# Side-chain substitutions in a minibinder against a beta/gamma crystallin

Target, a beta/gamma crystallin from Edaphobacter modestus (possibly one domain of the protein): MRRGSLLFLSVILLGAKQQPAHYPLPKSADITIGQPQWKQGDIDADSCRQYHLTPEQIRKQFRTYRLLSPGDVHDSYTVFQCWINGTVKVAGKTFTWESRPGNLMETNWPDGAKKMLGGKPSGELKD

Starting 67-residue minibinder: LDEVIRRFPRRDPTGYVYEPVAATRTPDGGVLLLAADYRADGDPADAAPRYFEYSEDLRLLRKVRLR

Predicted starting complex, target first:
């Protein structure tokens, strides 16, 4: 009789959600913030030079931004062509992030997998 | 208005293309740009309209889609 095999397969298929809502940094994280970047010749390149971030803003982004799909980004966010790259170092391990105006961040914290995070939607849906 | 159309970035990192179609001045002096929005790996005939609002000094303010 093969009683246990079918029950274990059913339980596995009903597994819990695996993605957290937020990815906060620990207090010990060492944040490095790069310089603003943009594509040469883009229409808003001059305003990109004034784009800057502080460590407190980065901690807030990691604390409050939520996981997004590519469809979420396309539907609800404006992707500004300005960005700042940086890192976070935690317990000797370095992770990367890329933050943009319009409340978007890309990072591989904490598991090394690339993910998009976002705050308040920066695009609009109108009637 | 030709400069906005010429310098408009036609792609973003989500794999979509934005082909500018027309641009006009708004009453507050800014620019409203209409683009055809479609997946880069899709059929351009399935494009949807997307609007981009620019300030008078030509800073991108937001992307807007209708309903």
């Amino acid at each position: 009789m093969r009683r246990g095999s079918l029950l274990f397969l059913s339980v596995i298929l009903l597994g819990a959600k695996q993605q957290p809502a937020h990815y906060p940094l620990p207090k010990s994280a060492d944040i490095t913030i790069g310089q603003p970047q943009w594509k040469q010749g883009d229409i808003d390149a001059d305003s990109c030079r004034q784009y800057h971030l502080t460590p407190e803003q980065i901690r807030k982004q990691f604390r409050t931004y939520r996981l997004l799909s590519p469809g979420d980004v396309h539907d609800s966010y404006t992707v500004f062509q300005c960005w700042i790259n940086g890192t976070v170092k935690v317990a000797g391990k370095t992770f990367t992030w890329e933050s943009r105006p319009g409340n978007l961040m890309e990072t591989n914290w904490p598991d090394g997998a690339k993910k998009m995070l976002g705050g308040k939607p920066s695009g609009e849906l109108k009637d | 208005l030709d400069e906005v159309i010429r310098r408009f970035p036609r792609r973003d990192p989500t794999g979509y293309v934005y082909e500018p179609v027309a641009a006009t001045r708004t009453p507050d002096g800014g620019v409203l740009l209409l683009a055809a929005d479609y997946r880069a790996d899709g059929d351009p005939a399935d494009a949807a309209p997307r609007y981009f609002e620019y300030s008078e000094d030509l800073r991108l303010l937001r992307k807007v889609r209708l309903r």

The target site includes a segment from Lys39 to Asp44, a helical patch around Pro70, Val73 and His74 with the loop that follows, strands bearing Arg100 and Met116, and the C-terminal stretch from Glu124 to Asp127. All structures and outcomes described here are computed, and none is measured.

Each variant is made from, and compared with, the current lead, the best design up to that point. Substitutions always refer to the binder. The starting design cannot be placed on the target with confidence.

## The binder's first two strands

Y16W/Y18F is inferior to the starting design by the score. The substitutions enlarge one aromatic side chain on the binder's second strand and remove the hydroxyl from another. Neither design has a reliable binding mode, so contacts offer no explanation.

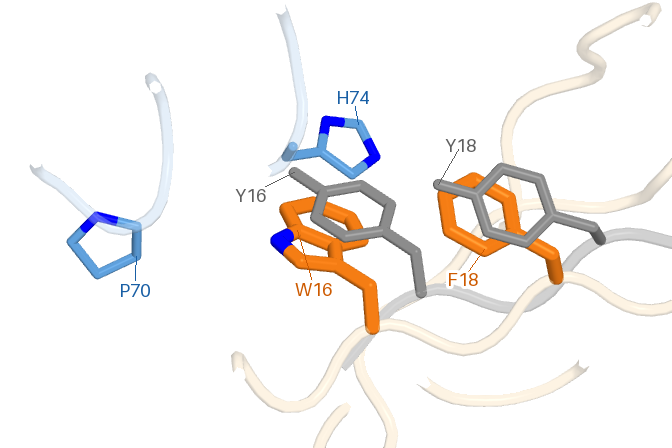
Y16W/Y18F with target Pro70 and His74, with old side chains in gray, new ones in orange and target residues in blue. The close-ups each come from a single predicted structure, whose polar contacts are dashed; the discussion ignores those that don't recur across predictions.

With P13W/T14E, predicted binding is greatly improved, and the variant becomes the current lead. A defined complex emerges, in which Trp13 on the first strand rests against target Val73, Val79 and Met116, a nonpolar patch that plausibly suits a large indole ring. In the adjoining loop, Glu14 forms a salt bridge with target Lys114, although it also lies near the like-charged target Glu106. The two contributions cannot be separated.

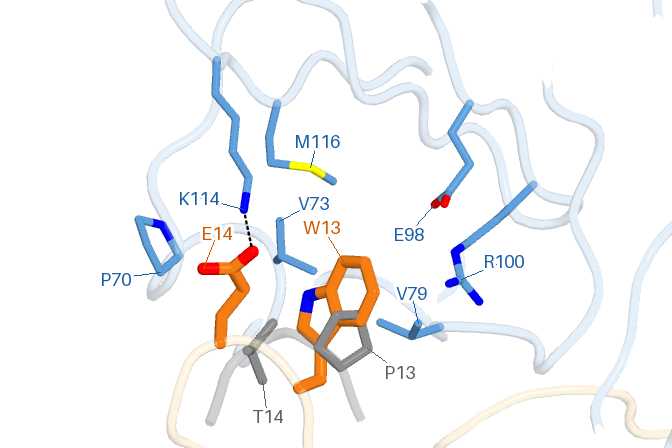
P13W/T14E with target Val73, Val79, Lys114 and Met116.

Computed binding goes down with Y16W alone. Tryptophan lies against target His74 as tyrosine does. Binder Leu58 gains contact with target Ile43, but binder Phe8 loses it and the Glu14 salt bridge opens, suggesting that the larger ring shifts the binder.

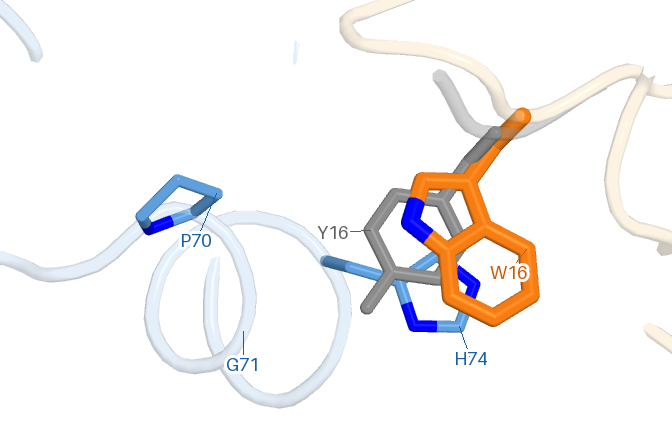
Y16W with target Pro70, Gly71 and His74.

## Contacts around target Ile43 and His74

V4L/Y18L sharply reduces predicted binding. In the current lead, Val4 on the first helix meets target Ile43, and Tyr18 only grazes target His74. The variant has no dependable placement, which could reflect either the longer helix side chain or the missing aromatic ring.

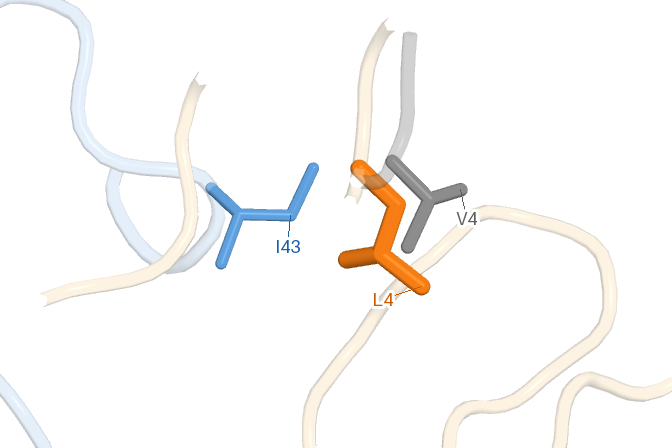
V4L with target Ile43.

Y16W/Y18F, now made on the current lead, is far inferior by the score. The firm contact of Tyr16 and the marginal one of Tyr18 with target His74 give way to an uncertain complex, although both positions remain aromatic.

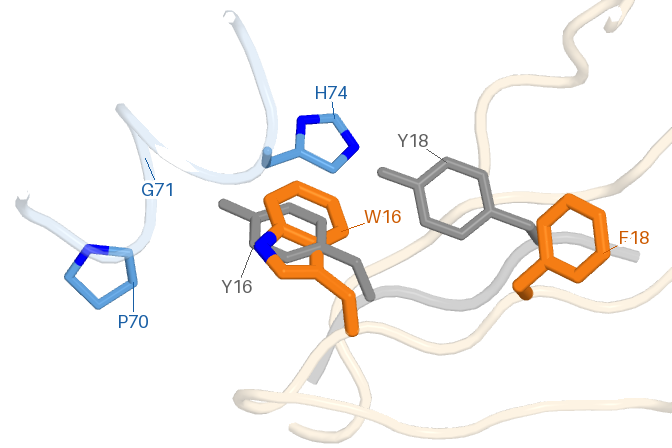
Y16W/Y18F with target Pro70, Gly71 and His74.

Computed binding goes down steeply with Y16W/E56R. Trp16 stays on target His74, and loop position 56 has no persistent target contact with either charge. Contact with target Ile43 again passes from Phe8 to Leu58, and two salt bridges disappear, from binder Glu53 to target Lys126 and from binder Arg67 to target Asp127.

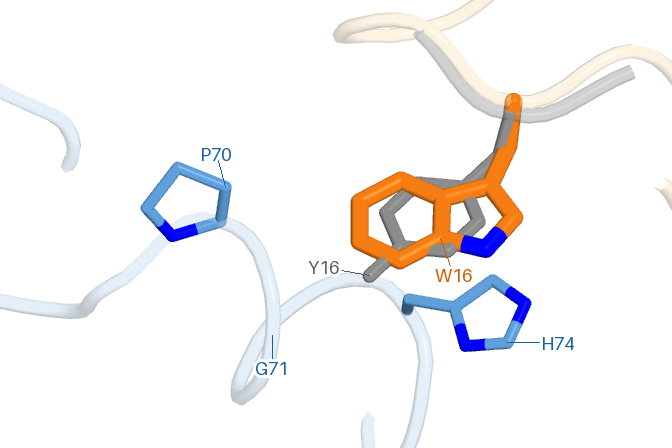
Y16W with target Pro70, Gly71 and His74.

Predicted binding is also much reduced by R7Q/E53P. In the current lead, helix residue Arg7 hydrogen-bonds to the backbone of target Asp42 and Ile43 and leans on Ile43, while Glu53 on the fourth strand pairs with target Lys126. The variant cannot be positioned reliably. Glutamine lacks arginine's reach and charge, and proline tends to disrupt strands, so either may be responsible.

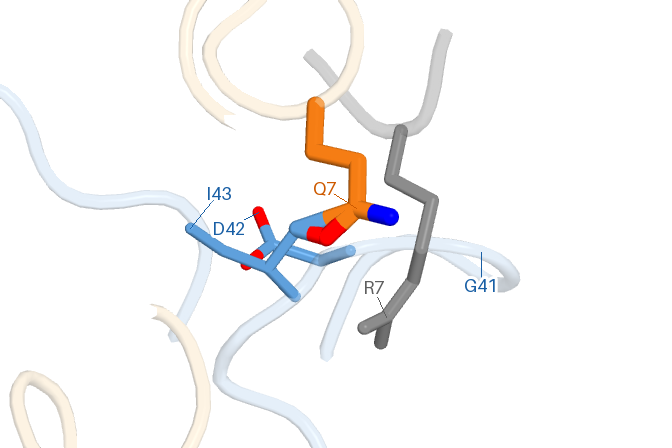
R7Q with target Gly41, Asp42 and Ile43.

R50T/L58E is superior by the score and is carried forward. Threonine, which suits strands, gives up the faint contact of Arg50 with target His74, and binder Tyr18 and Arg65 now engage that histidine. Loop residue Glu58 sits against target Ile43 more fully than leucine does, despite the nearby charge of target Asp46. Better seating of His74 may outweigh the loss of the Val4 contact, an Arg7 hydrogen bond and the Glu53 salt bridge.

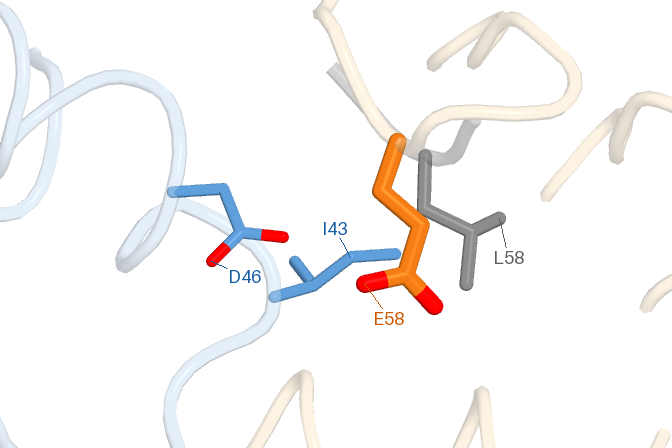
L58E with target Ile43 and Asp46.

## The target surface from Pro70 to Thr78

K63R reduces predicted binding. Lys63, on the binder's fifth strand, hydrogen-bonds to the backbone of target His74 and Tyr77, lies against target Thr78 and Gly123, and pairs backbone to backbone with target Glu124. Arginine keeps all of these except Gly123, while binder Trp13 loses target Pro70. The compact ammonium group of lysine probably fits here better than a broad guanidinium.

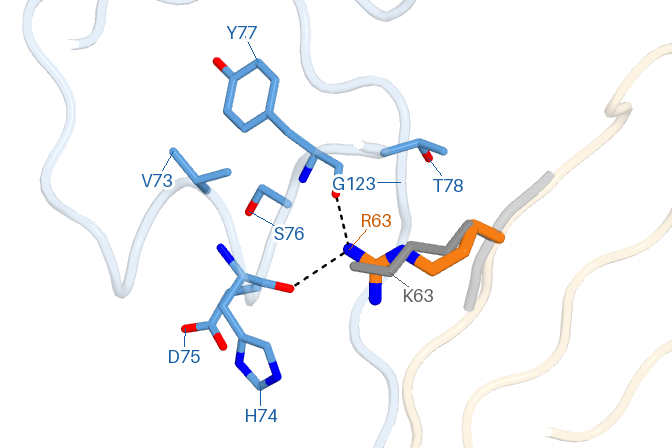
K63R with target His74, Tyr77, Thr78 and Gly123.

On this lead, Y16W/Y18F makes computed binding go down substantially. Both new rings touch target His74, but position 16 no longer reaches target Pro70. Binder Arg65 also releases His74, and binder Val64 leaves target Lys126, so the disturbance appears to spread to the fifth strand.

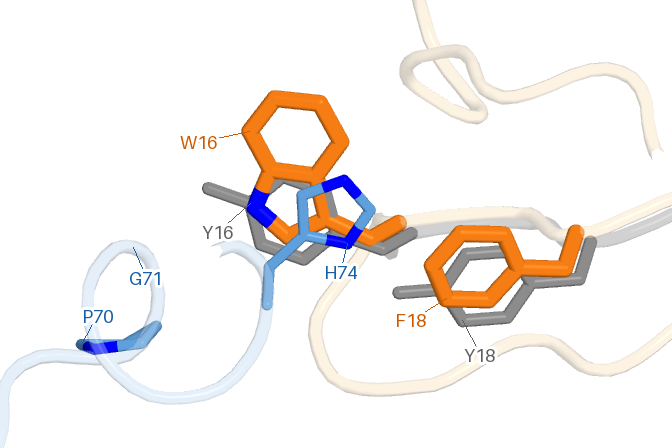
Y16W/Y18F with target Pro70, Gly71 and His74.

Y16W/T50R is markedly inferior by the score. Trp16 keeps target His74 but not Pro70, and the restored Arg50 merely brushes His74. Binder Tyr18, Glu58 and Val64 lose contact with target His74, Ile43 and Glu124, respectively, and new contacts from binder Val4, Arg59 and Lys63 apparently do not compensate.

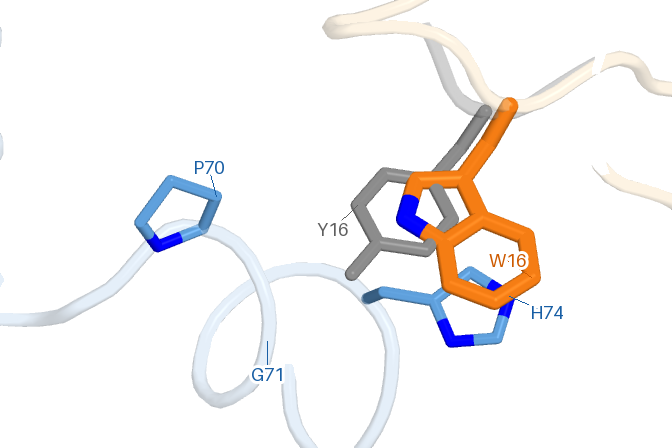
Y16W with target Pro70, Gly71 and His74.

With D37Y/K63T, predicted binding is strongly reduced. Asp37 on the third strand hydrogen-bonds to target His74, whereas tyrosine only rests against it. Thr63 bonds to target Thr78 and keeps the pairing with Glu124, but seems too short to reach the backbone of His74 and Tyr77. Binder Arg65 loses its hydrogen bond too, so the polar network around His74 is depleted from several sides.

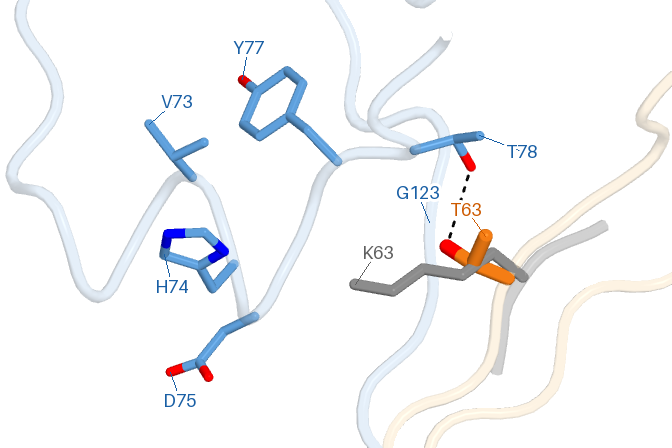
K63T with target His74, Tyr77 and Thr78.

Y16W by itself is inferior to this lead by the score. Tyrosine spans target Pro70 and His74, while tryptophan touches only the histidine, so the added bulk yields no added contact.

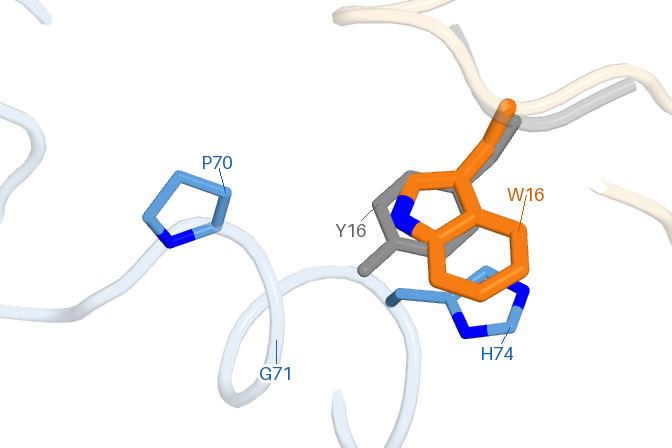
Y16W with target Pro70, Gly71 and His74.

Computed binding goes down considerably with E14Y/E58D. Tyr14 trades the salt bridge to target Lys114 for contact with target Pro70, Val73 and Met116, as binder Trp13 loses Pro70. Asp58, like glutamate, touches target Ile43 and lies near target Asp46. The lost charge pair may matter, but neither substitution is tested alone.

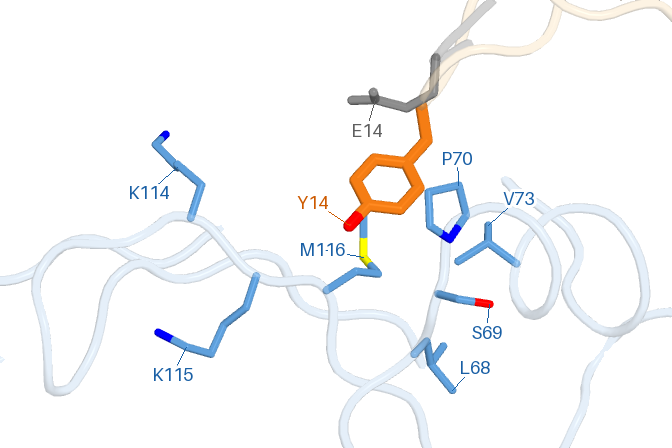
E14Y with target Pro70, Val73, Lys114 and Met116.

## The target loop from Lys39 to Ile43

V4I/P9R improves predicted binding and becomes the current lead. Ile4, like valine, only skims target Ile43. Loop residue Pro9 has little contact with target Asp42, whereas Arg9 hydrogen-bonds to the backbone of target Gln40, making position 9 the likelier, though unproven, contributor. Binder Trp13 exchanges target Pro70 and Val73 for Arg100, and binder Glu14 leaves target Lys114 and meets Met116, so that salt bridge appears dispensable. Binder Arg62 also gains contact with target Glu124.

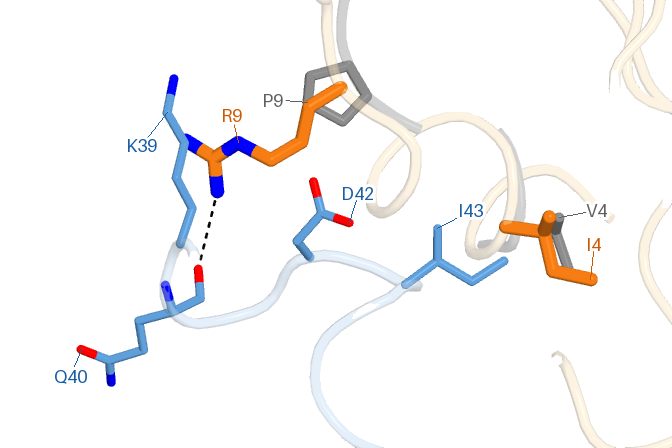
V4I/P9R with target Lys39, Gln40, Asp42 and Ile43.

Computed binding goes up with R9K, which is retained. In place of the bond to target Gln40, lysine lies along target Lys39, Gly41 and Asp42 and makes a backbone hydrogen bond to Asp42. Binder Arg10 adds one to target Gln81. The slimmer side chain seems to let the two loops settle together while keeping a positive charge near an acidic residue.

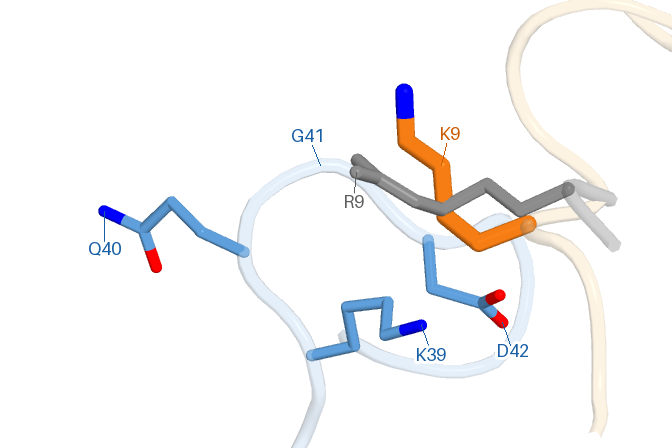
R9K with target Lys39, Gln40, Gly41 and Asp42.

## The binder's second strand and target His74

Y16W in this background greatly reduces predicted binding. Both rings contact only target His74, so loss of Pro70 cannot be a general explanation for this substitution. The changes lie nearby, where binder Arg10, Trp13 and Glu14 lose target Gln81, Arg100 and Val73, respectively. Tryptophan may displace the preceding segment of the binder.

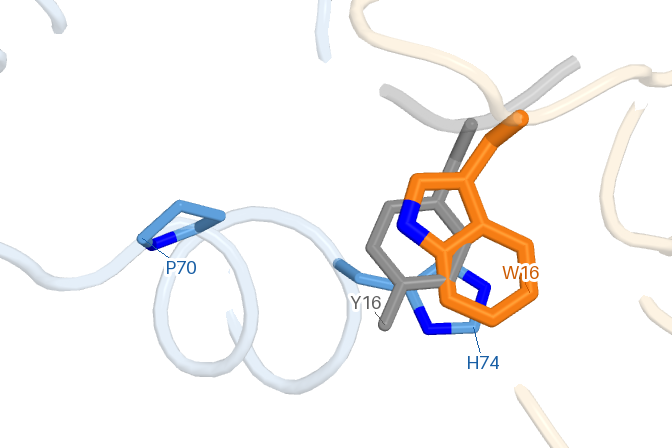
Y16W with target Pro70 and His74.

Y16W/T50R is inferior to the current lead by the score. Trp16 stays against target His74, Arg50 hardly reaches it, and the same Arg10, Trp13 and Glu14 contacts are lost. Binder Ile4, Glu53 and Arg65 gain interactions with target Ile43, Lys126 and Asp75, respectively, which may soften the loss.

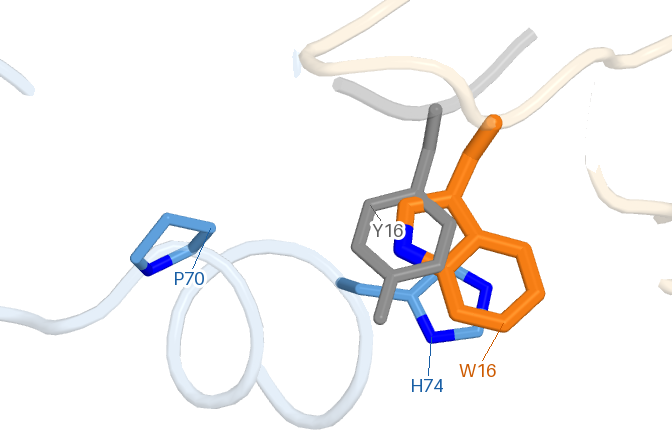
Y16W with target Pro70 and His74.

For Y16W/D46E, computed binding goes down. Binder position 46 lies in a loop and makes no lasting target contact as either acid. Trp16 keeps target His74 while binder Glu14 loses target Val73, again consistent with tryptophan disturbing its neighbors.

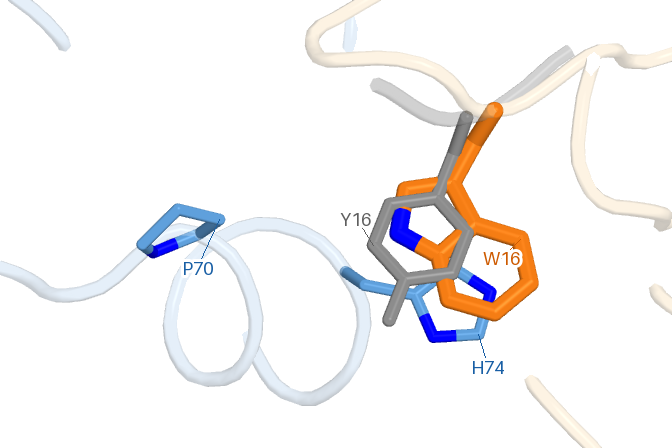
Y16W with target Pro70 and His74.

## The resulting interface

The best design carries V4I/P9K/P13W/T14E/R50T/L58E. It is far superior to the start by the score, and its interface is predicted with confidence.

Its sequence: LDEIIRRFKRRDWEGYVYEPVAATRTPDGGVLLLAADYRADGDPADAAPTYFEYSEDERLLRKVRLR

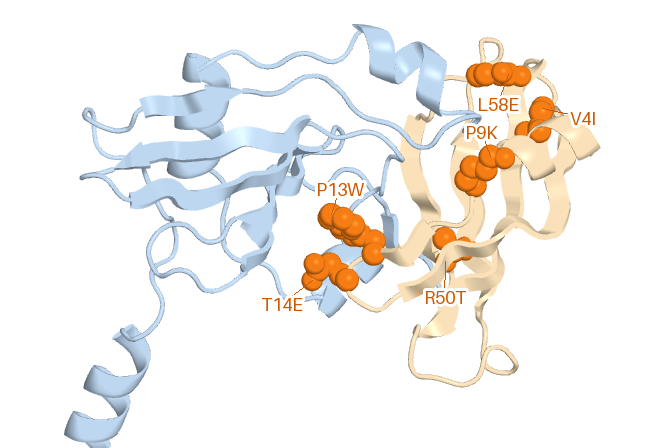
The whole complex, with the target in pale blue, the binder in pale orange and side chains that differ from the start as orange spheres.

The predictions favor a large aromatic residue at binder position 13, against target Val79, Arg100 and Met116, with Glu14 alongside on target Pro70, Val73 and Met116, although these two were introduced only together. Target His74 is surrounded by the rings of binder Tyr16 and Tyr18 and by hydrogen bonds from binder Asp37 and Arg65.

Lysine is preferred to arginine at two binder positions: 9, along the target loop at Asp42, and 63, where it reaches the backbone of target Val73, His74 and Tyr77. Binder Arg7, Phe8, Tyr54 and Glu58 enclose target Ile43, and binder Arg11 pairs with target Asp42 and Asp44. Binder residues 63 to 67 form backbone bonds with target Glu124 and Lys126, supported by salt bridges from Arg65 to target Asp75 and from Arg67 to target Asp127.

The predictions consistently disfavor tryptophan at position 16, even though it preserves the His74 contact. On the weaker evidence of paired substitutions, they also argue against losing the ring at 18, shortening Arg7 or Lys63, replacing Asp37 with tyrosine, and placing proline in the fourth strand.